# Shaping a nanobody against the ribonuclease P protein

The target is the protein component of ribonuclease P, the enzyme that trims the 5′ ends of precursor transfer RNAs. The site combines a strand available for backbone pairing, an acidic loop and a neighboring hydrophobic patch.

Target sequence: MTPPETPTSGTATQGTESPAVSVCLDVMKKRSDFLAAARARKQGTKAMMVQARKRRATESVDPDVIRIGYTCSKKVGNAVARNRAKRRMREVARLVLPKVGKPGWDYVLIGRRDETAVRDFVSLQGDLKYALKKLHSDG

Starting nanobody sequence: EVQLVESGGGLVQAGGSLRLFCAASGFTDTIATDAWLRQAPGKRREWVALIRGSGTIFYADSVKDRFTISRDNAKNTVSLQMNSLKPEDTAIYFCARRLGLFSRLWGQGTQVTVSS

Backbone model:
């Protein structure tokens, strides 16, 4: 599954054409959304910290959409190191979230110094799966 | 083939009511998450109402207490009762059904126009 692409919602089926399909995954950009996730539950792993929250019914966000944010601790390093860590987390999320993500949830993946960029990719997927299992199991 | 077809759109005076219908055909599953979304001229498409397979219902703040989503599994239809309509409700209304975790099928849309 790839990140949502523009214009996923702009394609409407006319007449007898095949039905339009869109993606229900948004990348978080607003600081307030990241702050809300930071106040919620989190689970650390070897190569990343994962924050997750179920959005409230009172939020004006499509309850069917999954939102994902990527960030790094300032300890990860310079812009190149941070971008590499984010790229790897994006790829892991693309493979894992379709299997274990939940509609109506926000997730933030936070890269760690020296681990996110170099951890074996299969192990990195396992880290995310483990974190999400723990974070989803609490009411 | 799977298909969603919206109907019931039209022109209505402010304060009036309208009921939209979405017919689902070709699906093997009888329980799904269905939603109504709308797109006003020059604006991004926004969700309006959603009903999960479980029956849990959500509304956008702008339509809460005025719109009612319902589903009839026997007829394989989802409807949207829209009361106390405002000019701001003018939009193309789309029915949508979740196909997978990240994918949603839509219909062609039906126009709703609310005159002042």
């Amino acid at each position: 599954m790839t990140p949502p692409e523009t214009p996923t919602s702009g394609t409407a089926t006319q007449g007898t054409e095949s039905p339009a399909v869109s993606v229900c995954l948004d990348v978080m950009k607003k600081r307030s959304d990241f702050l809300a996730a930071a106040r919620a539950r989190k689970q650390g792993t070897k190569a990343m910290m994962v924050q997750a929250r179920k959005r409230r019914a009172t939020e004006s966000v499509d309850p069917d959409v999954i939102r994902i944010g990527y960030t790094c601790s300032k300890k990860v390093g310079n812009a190149v190191a941070r971008n590499r860590a984010k790229r790897r987390m994006r790829e892991v999320a693309r493979l894992v979230l379709p299997k274990v993500g939940k509609p109506g949830w926000d997730y933030v993946l936070i890269g760690r110094r020296d681990e996110t960029a170099v951890r074996d990719f299969v192990s990195l997927q396992g880290d995310l799966k483990y974190a999400l299992k723990k974070l989803h199991s609490d009411g | 083939e799977v298909q969603l077809v919206e109907s019931g759109g039209g022109l209505v005076q402010a304060g009036g009511s309208l009921r939209l219908f979405c017919a689902a055909s070709g699906f093997t599953d009888t329980i799904a998450t269905d939603a109504w979304l709308r797109q006003a001229p020059g604006k991004r498409r926004e969700w309006v109402a959603l009903i999960r397979g479980s029956g849990t219902i959500f509304y956008a703040d702008s339509v809460k207490d005025r719109f009612t989503i319902s589903r009839d599994n026997a007829k394989n239809t989802v409807s949207l009762q829209m009361n106390s309509l405002k000019p701001e409700d003018t939009a193309i209304y789309f029915c949508a059904r979740r196909l997978g975790l990240f994918s949603r099928l839509w219909g062609q849309g039906t126009q709703v126009t609310v005159s002042s």

Residues are numbered sequentially along each chain, without an antibody numbering scheme. All structures and the effects of all swaps are computed rather than measured.

In the starting model, the binder's Phe102, Arg104 and Trp106 form backbone hydrogen bonds with the target's Cys24, Ser22 and Ala20, respectively. Binder Arg52, Arg98 and Arg104 form salt bridges with Asp64 in the target's acidic loop. This nanobody is the first working design, meaning the best so far, from which each mutant is made and against which it is judged.

## Arg104Tyr

Under Arg104Tyr, predicted binding to the target is greatly impaired. This CDR3 arginine lies against target Cys24 and bridges Asp62 and Asp64. Tyrosine has no positive charge to offer these carboxylates, a likely cause of the decline, although the mutant cannot be placed reliably enough to describe its contacts.

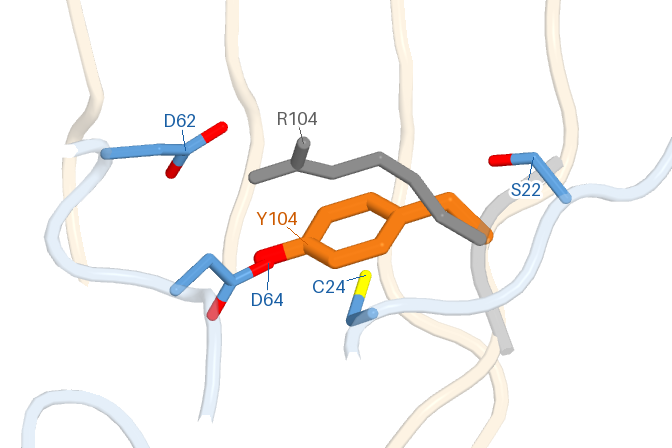
Arg104Tyr is overlaid on the earlier pose, with the old side chain in gray, the new one in orange and target Ser22, Cys24, Asp62 and Asp64 in blue. In every panel, a dashed line is a polar contact in that particular model; the discussion ignores those that don't recur across predictions.

## Arg52Gly and Arg98Glu

Modeled here are Arg52Gly and Arg98Glu, which together appear to impair binding severely. Both arginines, in CDR2 and CDR3 respectively, pair with target Asp64. Glycine removes one side chain, while glutamate could repel the aspartate. No dependable complex emerges, and the cost cannot be divided between the swaps.

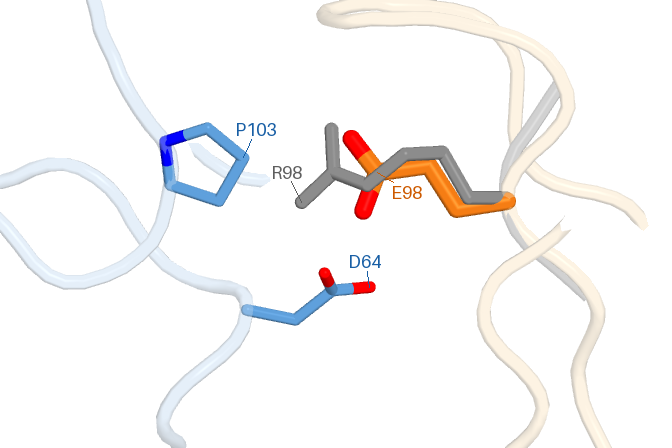
Arg98Glu is overlaid on the earlier pose beside target Asp64 and Pro103.

## Arg104Asn

The expectation is that Arg104Asn greatly weakens binding. Asparagine can donate hydrogen bonds, but it is neutral and probably too short to span target Asp62 and Asp64 as arginine does. Its actual contacts are uncertain, and the starting nanobody remains the working design.

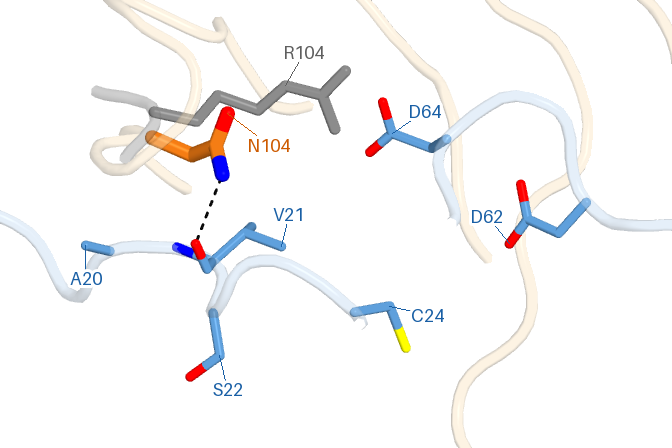
Arg104Asn is shown with target Ser22, Cys24, Asp62 and Asp64.

## Phe102Ile

The binder bearing Phe102Ile is predicted to engage the target more tightly than the working design does. In CDR3, phenylalanine rests against target Leu25, Ile66, Leu97 and Pro98. Isoleucine keeps Ile66, Pro98 and the backbone bond to Cys24, while trading Leu25 and Leu97 for Val23. Next door, binder Leu101 exchanges target Pro103 for Lys99.

A compact, branched side chain may fit this patch better than a flat ring, and β-branching generally suits the extended backbone used in strand pairing. Phe102Ile is carried forward.

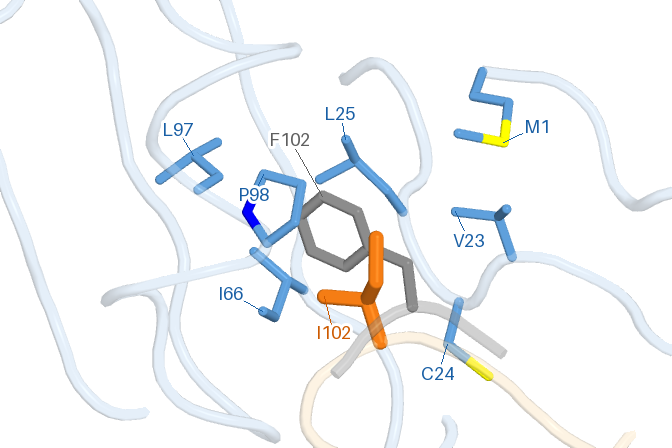
Phe102Ile is shown with target Val23, Cys24, Leu25, Ile66, Leu97 and Pro98.

## Thr33Ser and Arg52Lys

Introduced together, Thr33Ser and Arg52Lys give a computed affinity that is greatly improved. Threonine in CDR1 only grazes target Asp64, whereas serine hydrogen-bonds to it. In CDR2, arginine's salt bridge to Asp64 and hydrogen bond to the target's Pro63 backbone disappear, and lysine finds no lasting partner.

Exchanging one of the arginines crowded around the aspartate for a small hydroxyl may give a better fit, though neither swap is tested alone. Both join Ile102 in the working design.

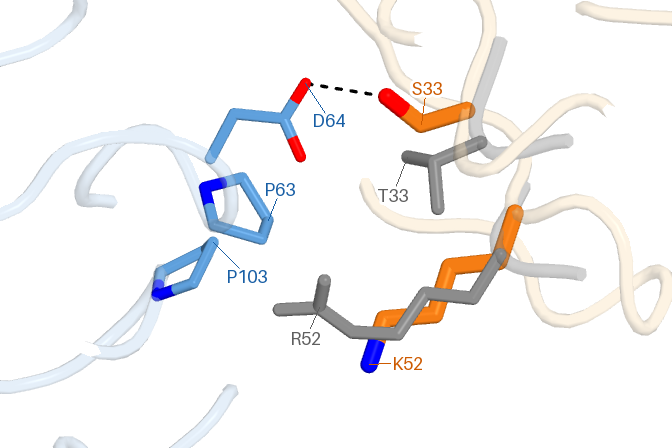
Thr33Ser and Arg52Lys are shown with target Pro63, Asp64 and Pro103.

## Arg98Asn and Arg104Phe

With Arg98Asn and Arg104Phe, predicted binding is severely impaired. These arginines supply the working design's salt bridges to target Asp62 and Asp64. Neither an amide nor a phenyl ring replaces their charge, which may explain why the mutant has no well-defined position on the target.

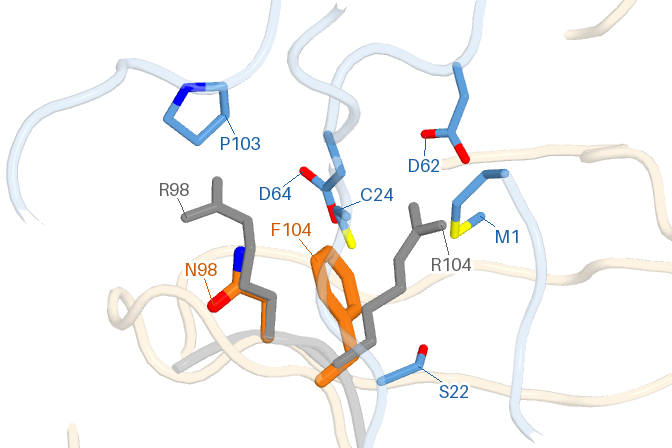
Arg98Asn and Arg104Phe are overlaid on the earlier pose near target Cys24, Asp62, Asp64 and Pro103.

## Ser33His and Ile102Trp

The modeled swaps are Ser33His and Ile102Trp, and they appear to impair binding greatly. Histidine loses serine's hydrogen bond and merely brushes target Asp64. Tryptophan keeps the backbone bond to target Cys24 and reaches Leu25 and Leu97, as phenylalanine did, but loses Ile66. Binder Leu99 also gains contact with target Val21. Either the missing hydrogen bond or the bulky indole could outweigh the added packing.

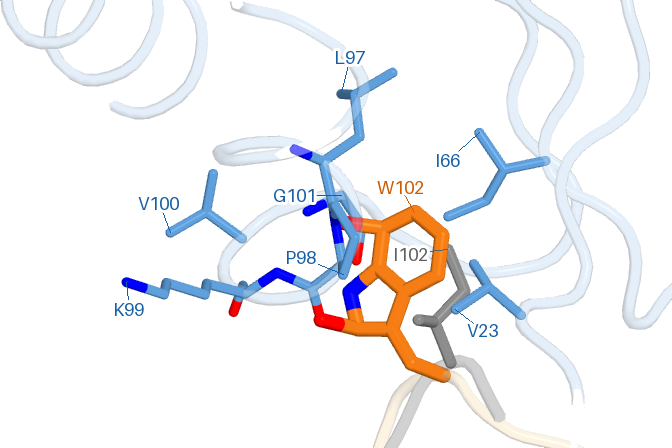
Ile102Trp is shown with target Val23, Ile66, Leu97 and Pro98.

## Leu50Arg and Ile102Leu

The prediction is that Leu50Arg with Ile102Leu weakens binding. Leu50 in CDR2 lies against target Pro63 and Asp64, and arginine adds salt bridges to Asp62 and Asp64. Binder Leu102 retains isoleucine's partners and also reaches target Leu25.

However, the binder shifts. Its Lys52 gains a salt bridge to target Asp64, but its Arg104 loses the one to Asp62, and its Phe58 leaves target Ala57. The new arginine may compete for carboxylates that are already well served, although the altered branching at position 102 could also contribute.

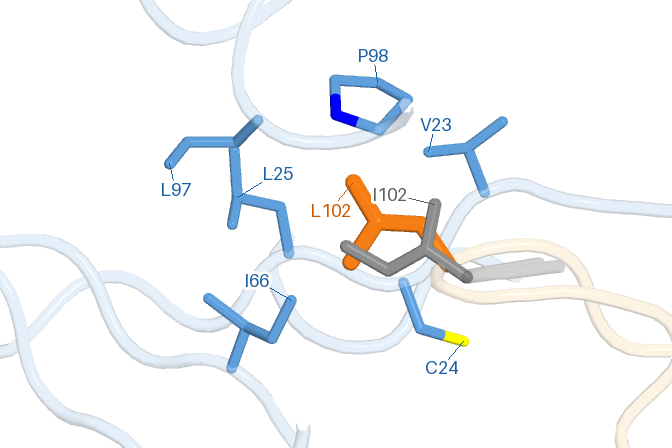
Ile102Leu is shown with target Val23, Cys24, Leu25, Ile66 and Pro98.

## Arg98Tyr and Arg104Pro

The binder bearing Arg98Tyr and Arg104Pro is expected to engage the target far less tightly than the working design does. Both charges facing the acidic loop are removed. Proline also lacks an amide hydrogen and constrains the backbone, so it may disrupt pairing with target Ser22, but the modeled complex is too uncertain to confirm this.

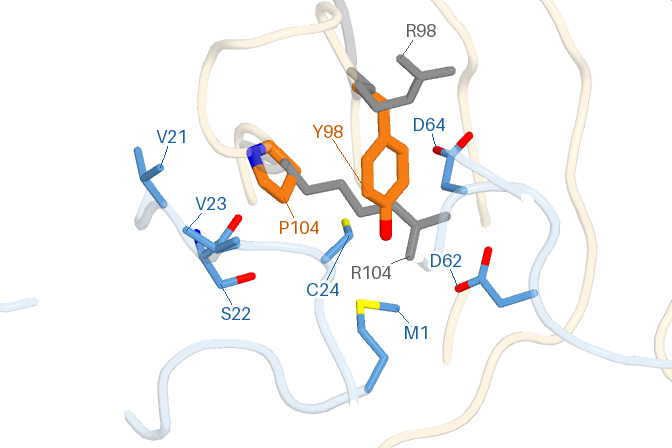
Arg98Tyr and Arg104Pro are overlaid on the earlier pose near target Ser22, Cys24, Asp62 and Asp64.

## Leu50Thr and Ile102Lys

Introduced into the binder, Leu50Thr and Ile102Lys compromise its predicted affinity. The smaller threonine keeps leucine's contact with target Pro63 but loses Asp64. Lysine gives up isoleucine's hydrophobic contacts and backbone bond, only skimming target Ser22 as the binder moves. The cost of burying a charge in a nonpolar patch plausibly contributes.

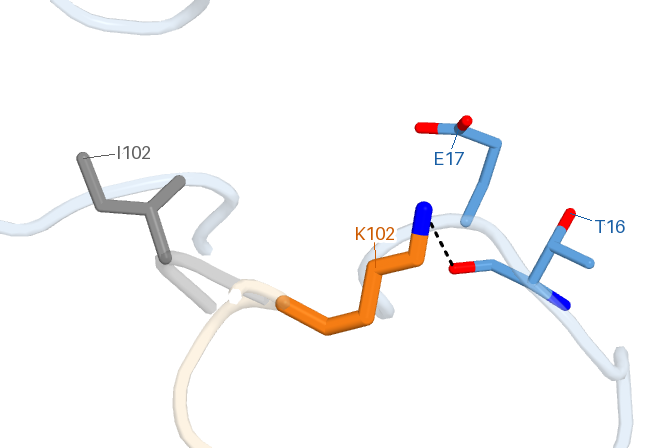
Ile102Lys is shown with target Thr16 and Glu17, with the earlier binder overlaid on the new pose.

## Ser33Tyr and Arg104Tyr

Under Ser33Tyr and Arg104Tyr, computed binding is greatly impaired. A large ring replaces the serine that bonds to target Asp64, and another replaces the arginine that bridges Asp62 and Asp64. The new contacts cannot be assigned with confidence. Arg104Tyr was already very costly alone, so this mutant says little about Tyr33.

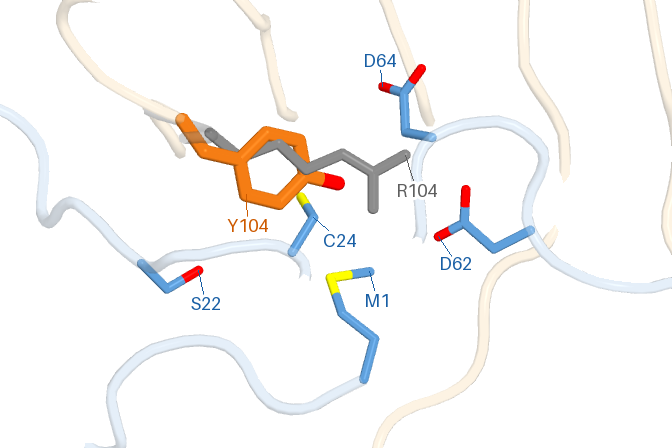
Arg104Tyr is overlaid on the earlier pose beside target Ser22, Cys24, Asp62 and Asp64.

## Ser33Asn

Modeled in this case is Ser33Asn, which appears to leave binding essentially unaffected. Asparagine preserves the hydrogen bond to target Asp64 and also rests against it, while binder Arg104 loses its own packing there. Elsewhere, binder Leu101 regains target Pro103, and binder Arg44 approaches the like-charged target Lys29. Either small, neutral donor seems adequate at position 33, and the working design keeps serine.

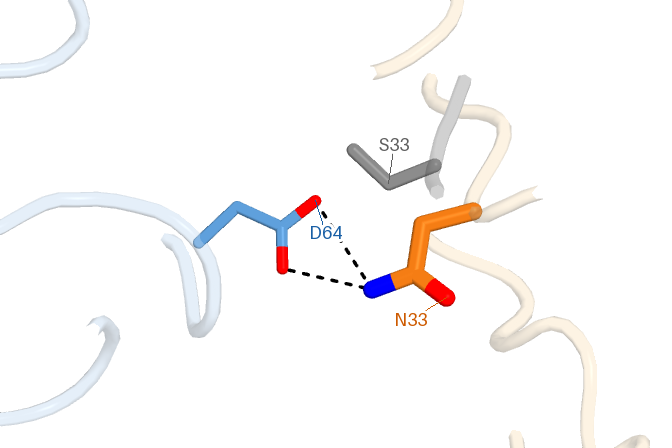
Ser33Asn is shown with target Asp64.

## Arg104Lys

The expectation is that Arg104Lys weakens binding. Lysine retains the backbone bond to target Ser22, the packing against Cys24 and Asp64, and both salt bridges, so the contacts do not explain the decline. Arginine's broad guanidinium group may serve two carboxylates with better geometry. The loss is milder than with neutral replacements, suggesting that both charge and shape matter.

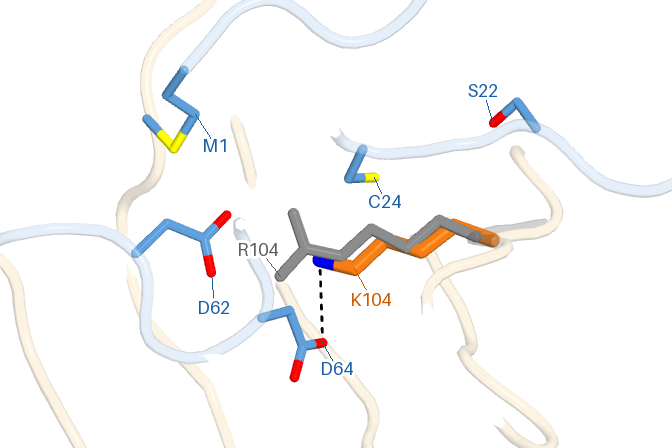
Arg104Lys is shown with target Ser22, Cys24, Asp62 and Asp64.

## Ser33Lys and Arg98Tyr

The binder bearing Ser33Lys and Arg98Tyr is predicted to hold the target far less tightly than the working design does. The swaps replace two partners of target Asp64, a hydrogen-bonding serine and a salt-bridging arginine that also touches target Pro103. No trustworthy arrangement results, so a positive charge at position 33 apparently cannot stand in for the original pair.

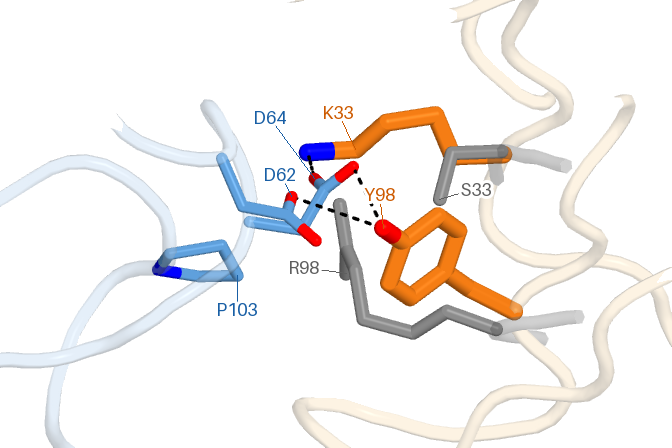
Ser33Lys and Arg98Tyr are shown with target Asp62, Asp64 and Pro103.

## Ile102Phe and Arg104Trp

Introduced together, Ile102Phe and Arg104Trp give a modeled affinity that is severely compromised. The first restores the less favored ring at the hydrophobic patch, and the second removes the charge that pairs with target Asp62 and Asp64. Both probably contribute, though the mutant's placement is unresolved.

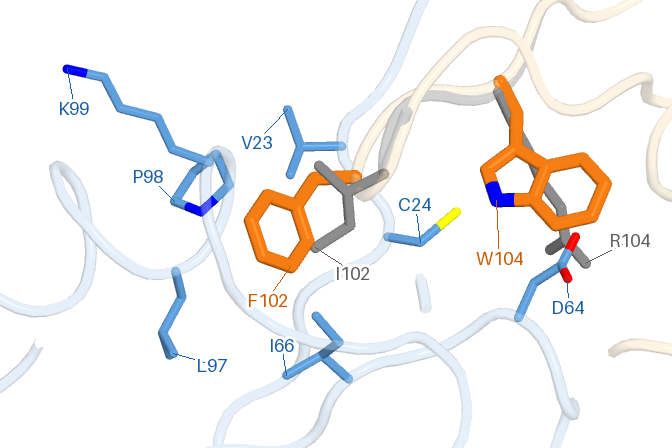
Ile102Phe and Arg104Trp are overlaid on the earlier pose near target Val23, Cys24, Asp64, Ile66 and Pro98.

## Ile102Thr and Ser103Gly

With Ile102Thr and Ser103Gly, predicted binding is impaired. Threonine is β-branched like isoleucine but more polar, and it maintains neither the packing against target Val23, Ile66 and Pro98 nor the backbone bond to Cys24. Binder position 103 only grazes target Val21 and Ser22, before and after. Lost hydrophobic surface, a more flexible CDR3, or both could be responsible.

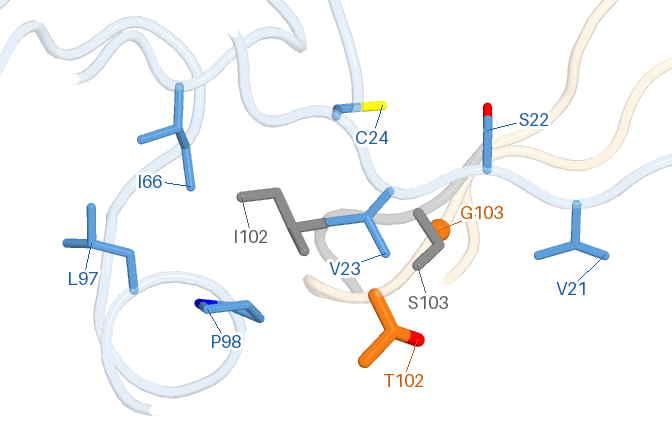
Ile102Thr and Ser103Gly are shown with target Val21, Ser22, Val23, Cys24, Ile66 and Pro98.

## The design and its interface

The best design overall carries Thr33Ser, Arg52Lys and Phe102Ile. It is predicted to bind far better than the starting nanobody, with moderate confidence in the modeled interface.

Final sequence: EVQLVESGGGLVQAGGSLRLFCAASGFTDTIASDAWLRQAPGKRREWVALIKGSGTIFYADSVKDRFTISRDNAKNTVSLQMNSLKPEDTAIYFCARRLGLISRLWGQGTQVTVSS

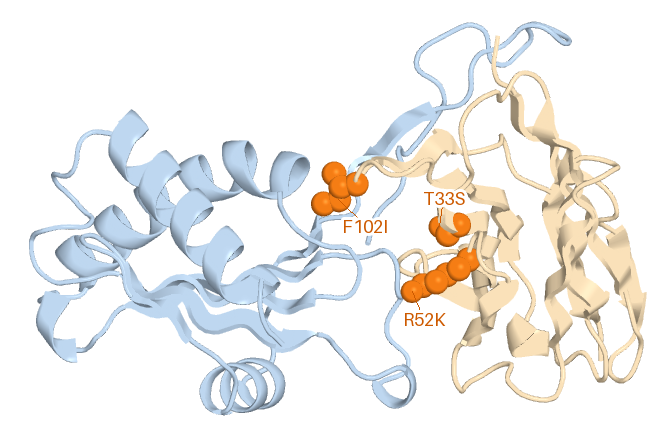
The whole final complex is shown with the target in pale blue, the binder in pale orange and the side chains that differ from the start as orange spheres.

At the target's acidic loop, the predictions favor arginine at binder positions 98 and 104, with the clearest evidence for 104, and a small, neutral hydrogen-bond donor such as serine or asparagine at 33. Alongside Ser33, position 52 needs no salt bridge. Binder Trp47, Leu50 and Phe58 supply nonpolar surface around target Pro63.

Along the target's strand, the favored design pairs its backbone through positions 102, 104 and 106, with isoleucine at 102 fitting against target Val23, Ile66 and Pro98. The roles of binder Trp47, Phe58 and Trp106 rest on modeled contacts alone.

The predictions argue against replacing Arg104, even with lysine, and against an aromatic ring at 102. On the less direct evidence of paired swaps, they also disfavor losing Arg98, large side chains at 33, polar or charged ones at 102, and arginine or threonine at 50.